# A minibinder against a Bacillales cell division protein

The target was a protein from Bacillales annotated as a cell division protein, or possibly one domain of it.

Target sequence: MTVVKIAIWIDVPIEFCFDIARNISLHPQSVPHTKEKAVAGVTEGLIHEGETVTWEAIHLGIRQTLTARIISMNPPYEFVDRMEEGAFQSLIHVHLFEEQNGGTLMTDILQFESPFGPVGKVFNRLFLKKYMRDFLARRSENLKQIAEDEYMSGDNPDT

The binder was a 71-residue miniprotein with three helices at the interface.

Starting sequence: MLTEKEKEKVEKFIKESFGVDVDVDASDEELEAFGERIKERVKDKTAEDFKNSSPAGRMFFRGIKALAENE

Backbone model:
């Protein structure tokens, strides 16, 4: 089991942050280089406990699909998704939110295992852990920007 | 966790395929450094070099080759 953990502070209230993070319409913007899009299940708007989304994206030069299900949700503090179909042997993603300094600390914990037994375990430690850490970090930073831009647009006194 | 026999098999495969002496029990930082050396070595390899490898060995090659080409 390989574990990647990323935490980022986002200057928006926890309820706003929580809803941004589960808004399927906004996810493709967070990973534009993968050309990610929702192709089945919930394809736009807020996803809820028990629902699924199927993502199509380009990873490592290969078009892949991944179906995730929200297996638990405790607004505004936590939701967990689990892969039901995709390239991993297993994949679980825990999303945690806590109030911090007038904003939100968003923590992402990704737990995964590759197929192919011992070779897959070594591949994960040599390569895939870093790849997934860098991917998740980039996604988290982009989501921070989206959330802060969306929140500030709501507060903009523009005429 | 990997058994000692499993560790030896994977380290041997990597040594024979890429000439890199990997210690699978090394720290994450050290393993990332080994990975970078293997990615550099994979640039001179082709699918033909692995046609007689196990399915796991061929997947290992394809994964590394893709990583090296997309960096």
């Amino acid at each position: 089991m390989t574990v990647v953990k990323i935490a980022i502070w986002i200057d928006v209230p926890i309820e706003f942050c929580f809803d941004i993070a589960r808004n399927i319409s906004l996810h493709p913007q967070s990973v534009p280089h993968t050309k990610e899009k929702a192709v089945a299940g919930v394809t736009e708007g807020l996803i809820h406990e028990g629902e699924t989304v199927t993502w199509e994206a380009i990873h490592l030069g290969i078009r892949q699909t991944l179906t995730a299900r929200i297996i638990s949700m405790n607004p505004p503090y936590e939701f967990v998704d689990r892969m039901e179909e995709g390239a991993f042997q297993s994949l679980i993603h825990v999303h945690l939110f806590e109030e911090q300094n007038g904003g939100t600390l968003m923590t992402d914990i990704l737990q995964f295992e590759s197929p192919f037994g011992p070779v897959g375990k070594v591949f994960n430690r040599l390569f895939l852990k870093k790849y997934m850490r860098d991917f998740l970090a980039r996604r988290s930073e982009n989501l921070k920007q989206i959330a802060e831009d969306e929140y500030m647009s709501g507060d903009n006194p523009d005429t | 966790m990997l058994t000692e026999k499993e560790k030896e098999k994977v380290e041997k495969f990597i040594k024979e395929s890429f000439g890199v002496d990997v210690d699978v029990d090394a720290s994450d930082e050290e393993l990332e450094a080994f990975g970078e050396r293997i990615k550099e070595r994979v640039k001179d390899k082709t699918a033909e070099d692995f046609k007689n490898s196990s399915p796991a060995g061929r997947m290992f090659f394809r994964g590394i080759k893709a990583l090296a080409e997309n960096e």

The site ran along a helical stretch of the target from Pro118 to Arg133, flanked by loop residues Phe116 and Leu60. It combined a hydrophobic face, including Val119, Val122, Phe123, Leu126 and Phe127, with a basic edge formed by Arg125, Lys129, Lys130 and Arg133.

All structures and binding effects described here were computed, not measured in a laboratory. Each variant was compared with the parent sequence, meaning the best design at that point, and substitutions always refer to the binder.

## Helix 2 and the N-terminal segment

A26G/K39V was predicted to impair binding severely. In the parent, the backbone of loop residue Ala26 hydrogen-bonded to target Arg125, and Lys39 in helix 2 lay against target Phe127. The variant had no reliable bound model. Glycine may have loosened the loop, while valine has less reach than lysine and suits a helix less well.

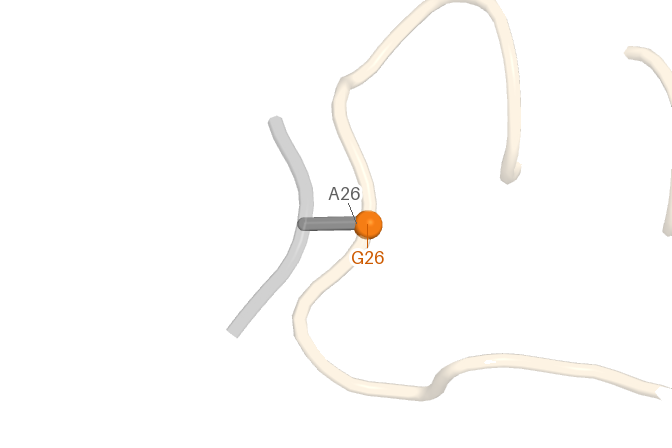
The A26G substitution, with no target residue near enough to draw; close-ups show old side chains in gray, new ones in orange and target residues in blue. Only one of the repeated predictions is pictured each time, with dashes for its possible hydrogen bonds; some don't hold up in repeat predictions, and the text doesn't count them.

L31E/I38V also ranked far lower and could not be placed with confidence. In helix 2, Leu31 had rested on target Arg125 and Leu126, and Ile38 on Phe127. Glutamate might seem a good partner for arginine, but this position probably needed a nonpolar side chain to cover Leu126.

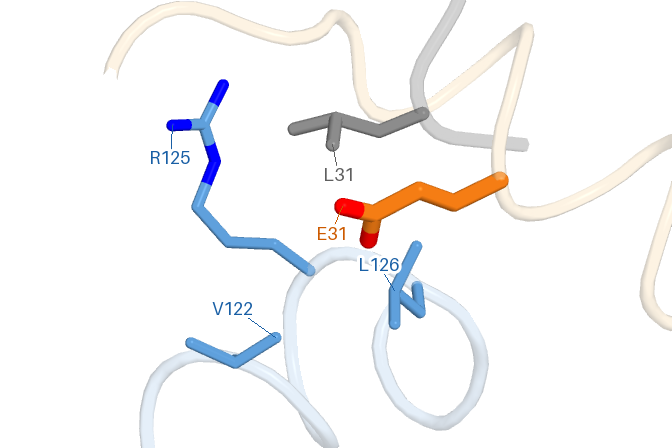
L31E overlaid on the parent's pose, with target Val122, Arg125 and Leu126.

L2I/E32A was expected to reduce affinity. Near the N-terminus, Ile2 kept the leucine's contacts with target Pro118 and Lys121. In helix 2, however, Ala32 no longer touched the target steadily, whereas Glu32 had packed against Lys130 and formed a salt bridge with Arg133. That loss was the likelier cause.

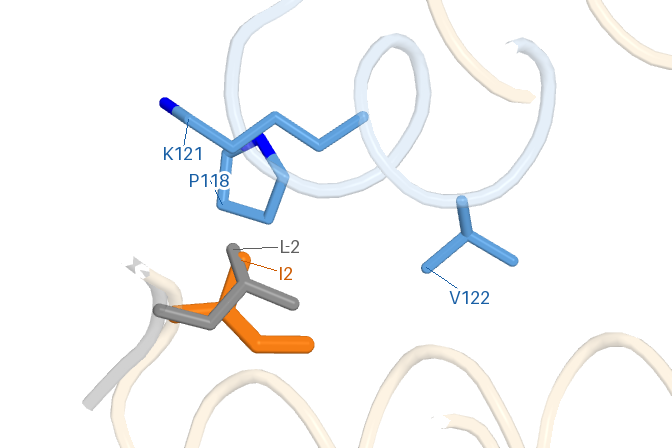
L2I beside target Pro118, Lys121 and Val122.

V24Q/E32W/G63E was far inferior by the score, with no dependable pose. Loop residue Val24 had covered target Val122 and hydrogen-bonded through its backbone to Arg125. The variant made that side chain polar, removed the acid facing Arg133, and put a charge in helix 3 where Gly63 had grazed target Phe123. Any of these could have been costly.

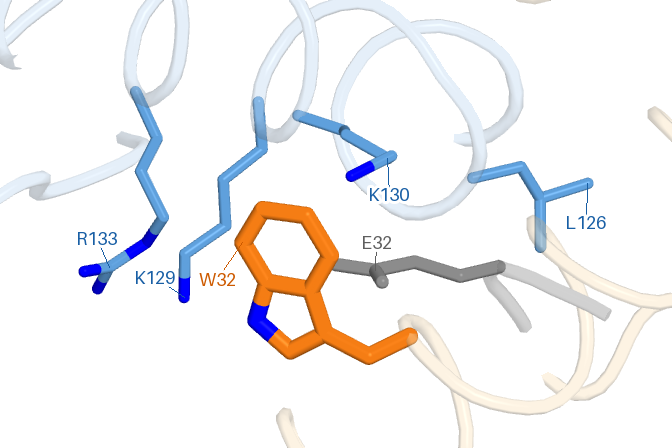
E32W among target Leu126, Lys129, Lys130 and Arg133.

L31K/I38Q ranked much lower and likewise yielded no convincing complex. Lysine brought a positive charge toward target Arg125, and glutamine replaced the hydrocarbon that had met Phe127. With both charges now tried at position 31, the common problem appeared to be lost hydrophobic packing, although position 38 had changed each time too.

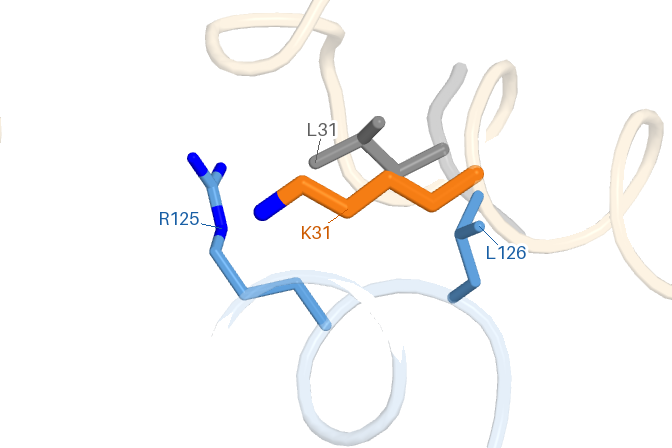
L31K superimposed on the parent's pose, next to target Arg125 and Leu126.

## Helix 3 and the edges of the site

A56L/M59P was predicted to impair binding greatly. In helix 3, Ala56 had sat against target Val119 and Met59 against Phe116. No trustworthy pose emerged, but proline could well have distorted the helix, and leucine may have overfilled the space used by a methyl group.

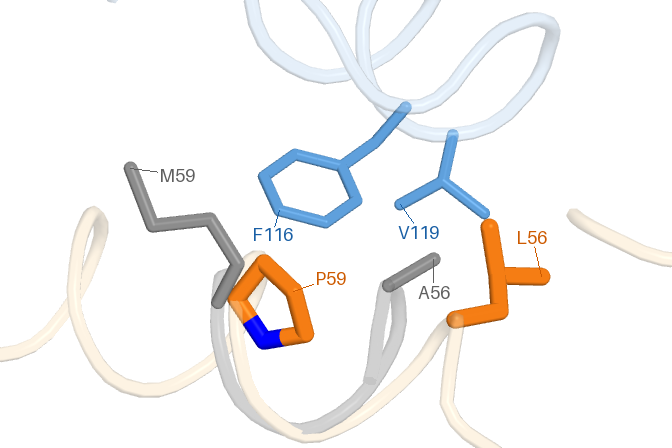
A56L and M59P laid onto the parent's pose, with target Phe116 and Val119.

D28E/L31M/L67F was predicted to improve binding and became the parent sequence. In helix 3, Phe67 kept the leucine's contacts with target Leu60, Phe123, Phe127 and Tyr131 and also reached Leu128, suggesting that this hydrophobic patch had room for a ring. In helix 2, Met31 preserved the packing on Arg125 and Leu126, while the longer Glu28 retained the salt bridge to Lys129 and exchanged Arg125 for Arg133.

Elsewhere, binder Ile38 gained target Leu126, and binder Asn70 settled against Leu60 and hydrogen-bonded to its backbone, although binder Phe60 lost Phe127. The benefit could not be assigned to any one substitution.

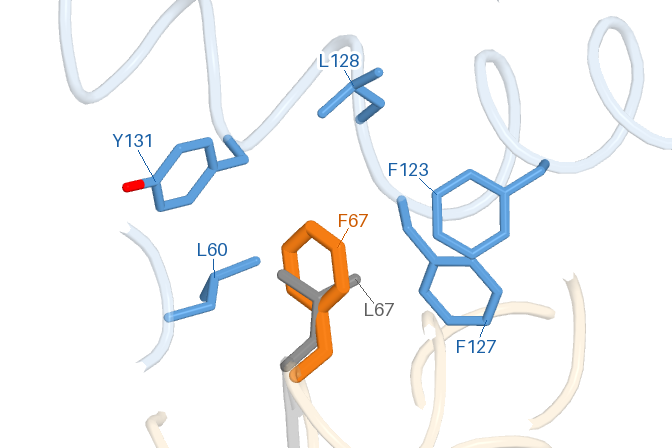
L67F surrounded by target Leu60, Phe123, Phe127, Leu128 and Tyr131.

A26D/N70Y was expected to reduce affinity sharply. Asp26 kept the backbone hydrogen bond to target Arg125. At the end of helix 3, Tyr70 packed on target Leu60 and Tyr131 but lost the asparagine's hydrogen bond. The added aromatic contact may have been a poor exchange, though the contacts hardly accounted for so large a drop.

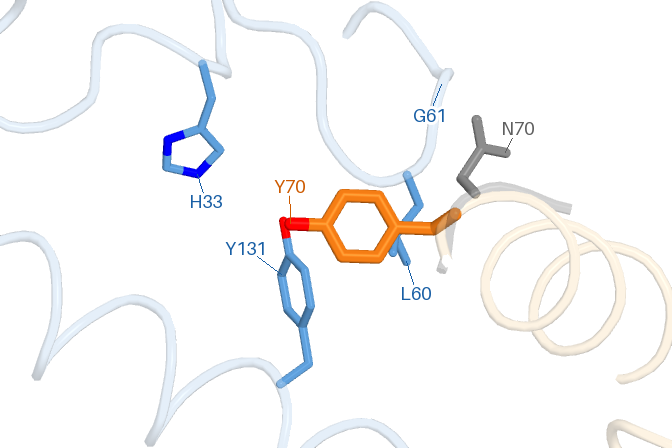
N70Y near target His33, Leu60, Gly61 and Tyr131.

V24G/A56S/E71D ranked far below the parent and had no credible bound model. Glycine removed the side chain covering target Val122, and serine put a hydroxyl where Ala56 now met Phe116 and Val119. Both plausibly weakened nonpolar packing. The terminal Glu71 had made no lasting contact and seemed less likely to matter.

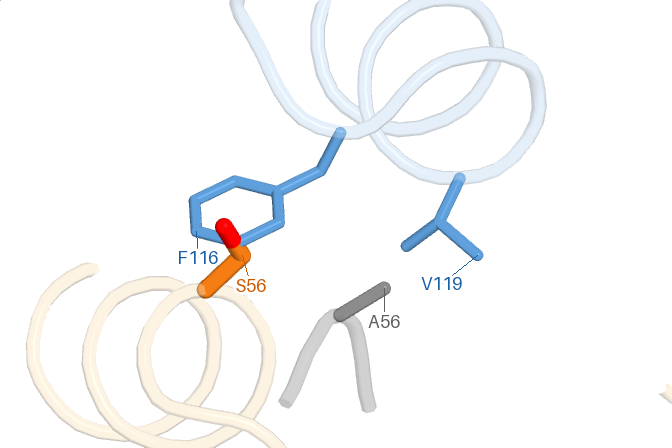
A56S placed on the parent's pose, beside target Phe116 and Val119.

## The hydrophobic face and its borders

By the score, E6L/V24N/F60M was greatly inferior, and its pose was uncertain. Glu6 in helix 1 had leaned on target Pro118, while Phe60 in helix 3 had spanned Val119, Phe123 and Leu126. A flexible methionine may have covered that surface less well than a ring, and asparagine was another polar partner for target Val122.

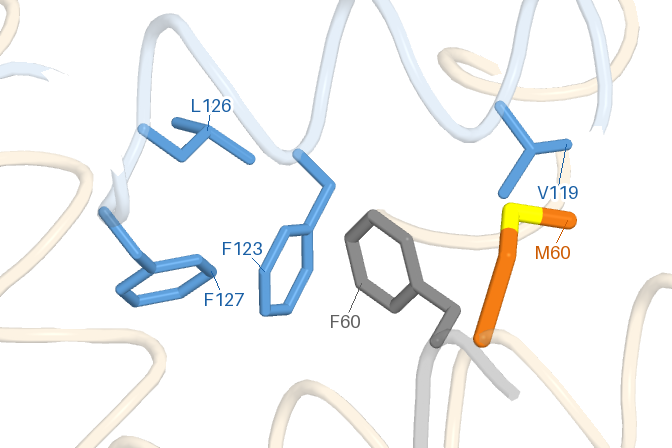
F60M overlaid on the parent's pose, with target Val119, Phe123, Leu126 and Phe127.

G35A/M59A ranked higher, and both substitutions were carried forward. Gly35 in helix 2 had only brushed target Leu126 and Phe127, whereas alanine packed on both, probably filling a small gap while stabilizing the helix. Ala59 still touched target Phe116, so that contact did not require a long side chain. The gain came even though binder Glu32 lost its salt bridge to Arg133 and binder Phe60 lost contact with Leu126.

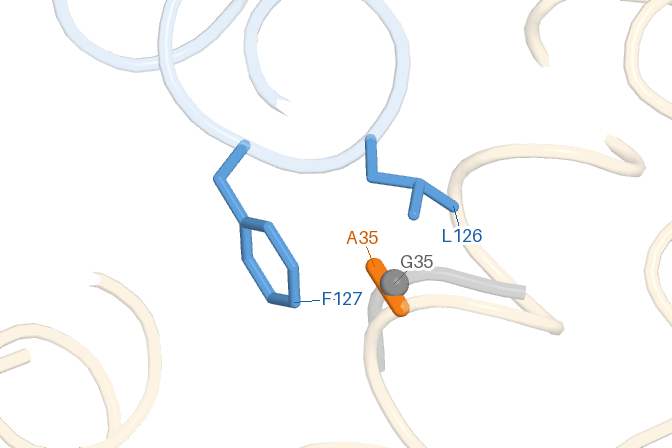
G35A against target Leu126 and Phe127.

S27I/N70D was predicted to impair binding heavily, leaving no reliable pose. Ser27, just before helix 2, had barely reached target Arg125, and isoleucine may have disturbed the start of that helix. Aspartate lacks asparagine's amide donor, so it may have been unable to keep the hydrogen bond to the backbone of target Leu60.

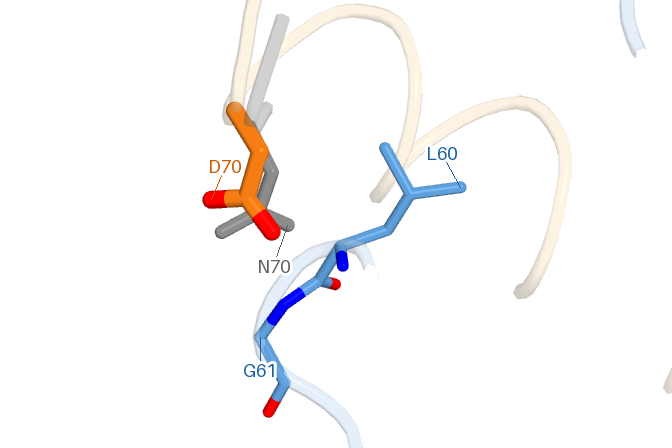
N70D superimposed on the parent's pose, near target Leu60 and Gly61.

V24K/M31L was expected to reduce affinity greatly and also gave no confident placement. Leucine at position 31 had packed on target Arg125 and Leu126 in the starting design, so suspicion fell mainly on Lys24. It replaced the nonpolar partner of target Val122 with a positive charge close to Arg125.

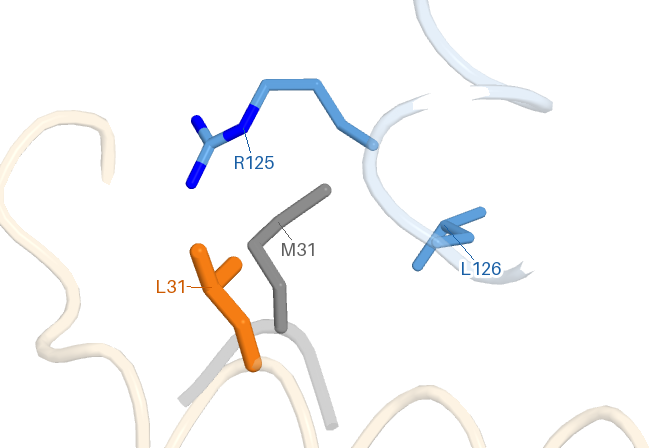
M31L laid onto the parent's pose, with target Arg125 and Leu126.

V10M/K39M/G63L ranked much lower. In helix 1, Val10 had touched target Pro118, Val119 and Val122, but methionine kept only Val122. Met39 stayed on Phe127 and Leu63 packed on Phe123, yet binder Ala56 lost Phe116 and Val119, and Ala59 lost Phe116. The added bulk may have lifted this end of helix 3 away. A restored salt bridge from binder Glu32 to Arg133 and a new contact from binder Phe60 to Val122 did not compensate.

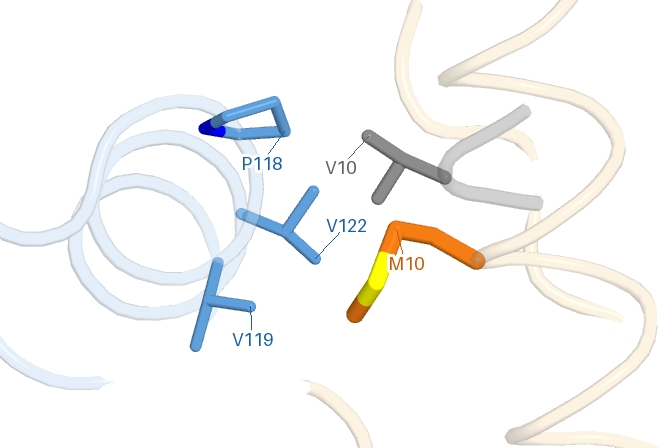
V10M beside target Pro118, Val119 and Val122.

E6R/F67Y proved far inferior by the score. Arg6 still lay on target Pro118. Tyr67 retained Leu60, Phe127 and Tyr131 but lost Phe123 and Leu128, as though its hydroxyl kept the ring from seating fully. Binder Ala66 regained target Leu60, while binder Glu32 lost Lys130. The charge reversal at position 6 could also have contributed.

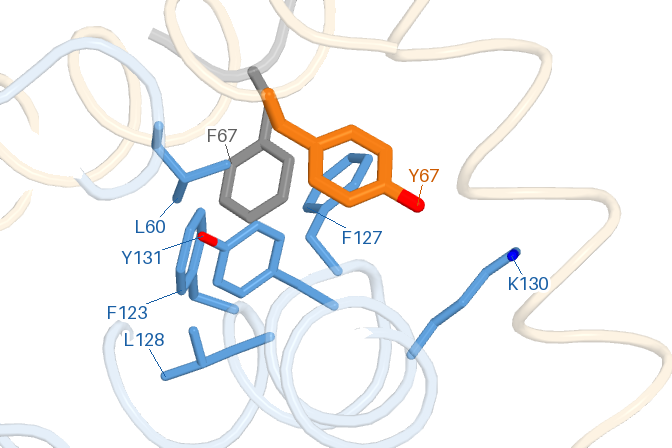
F67Y with target Leu60, Phe123, Phe127, Leu128, Lys130 and Tyr131.

For E32K/I64E, the prediction was severely impaired binding, without a dependable complex. Lysine replaced an acid lying against target Lys130, inviting repulsion along the basic edge. Glutamate replaced Ile64 of helix 3, which had packed on target Phe123 and Phe127, where a charge would probably be costly to bury.

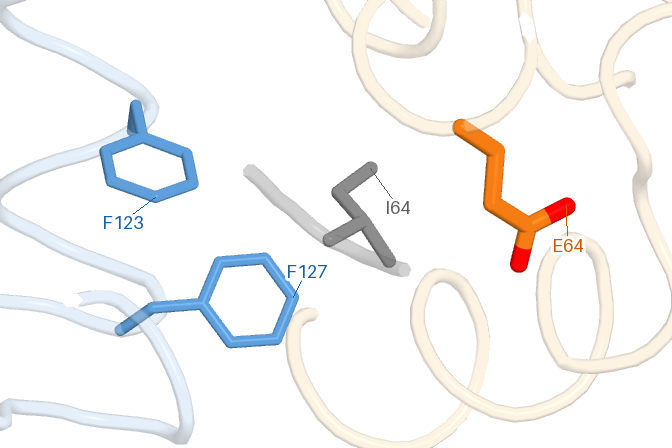
I64E placed on the parent's pose, facing target Phe123 and Phe127.

F34V/I64A was expected to enhance affinity and was kept. In helix 2, Val34 packed on target Leu126, which the phenylalanine had only skimmed. Ala64 gave up Phe123 but held Phe127, and binder Phe60 recovered its contact with Leu126. The smaller side chains may have let the helices settle better on the target. Position 64 seemed to need nonpolar character more than bulk.

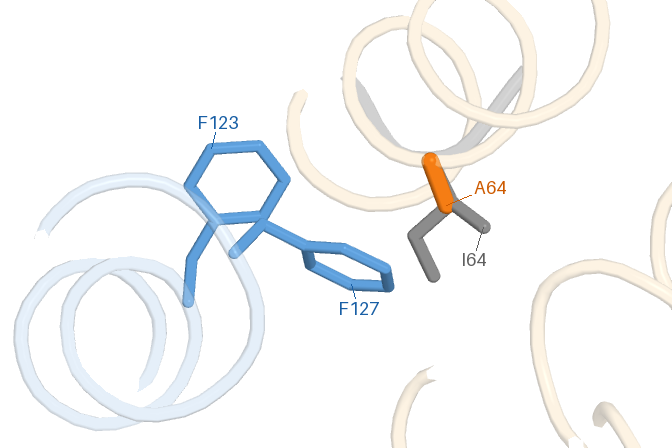
I64A beside target Phe123 and Phe127.

## The interface as a whole

The best design carried D28E/L31M/F34V/G35A/M59A/I64A/L67F. It ranked far higher than the starting design, and its interface was modelled with confidence.

Final sequence: MLTEKEKEKVEKFIKESFGVDVDVDASEEEMEAVAERIKERVKDKTAEDFKNSSPAGRAFFRGAKAFAENE

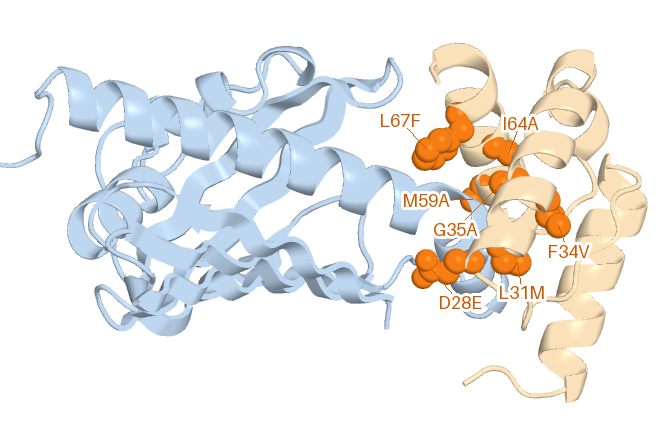
The final complex, with the target in pale blue, the binder in pale orange and side chains that differ from the start as orange spheres.

Since every variant combined substitutions, the preferences at single positions remained inferences. The predictions favored close nonpolar coverage of the target's hydrophobic face: binder Val10 and Val24 over Val122, Met31, Val34, Ala35 and Ile38 around Leu126 and Phe127, and Phe60 and Phe67 on either side of Phe123, with Phe67 extending to Leu128, Tyr131 and target Leu60. Small side chains suited the positions around these anchors, with alanine at binder positions 56, 59 and 64 and glycine at 63.

At the rim, the predictions favored acids at binder positions 28 and 32 facing the basic edge, a loop presenting the backbone of residues 24 and 26 to target Arg125, and Asn70 against the backbone of target Leu60. They argued against polar or charged side chains at binder positions 24, 31, 38 and 64, extra bulk at 10, 56 and 63, a hydroxyl on the ring at 67, and proline within helix 3.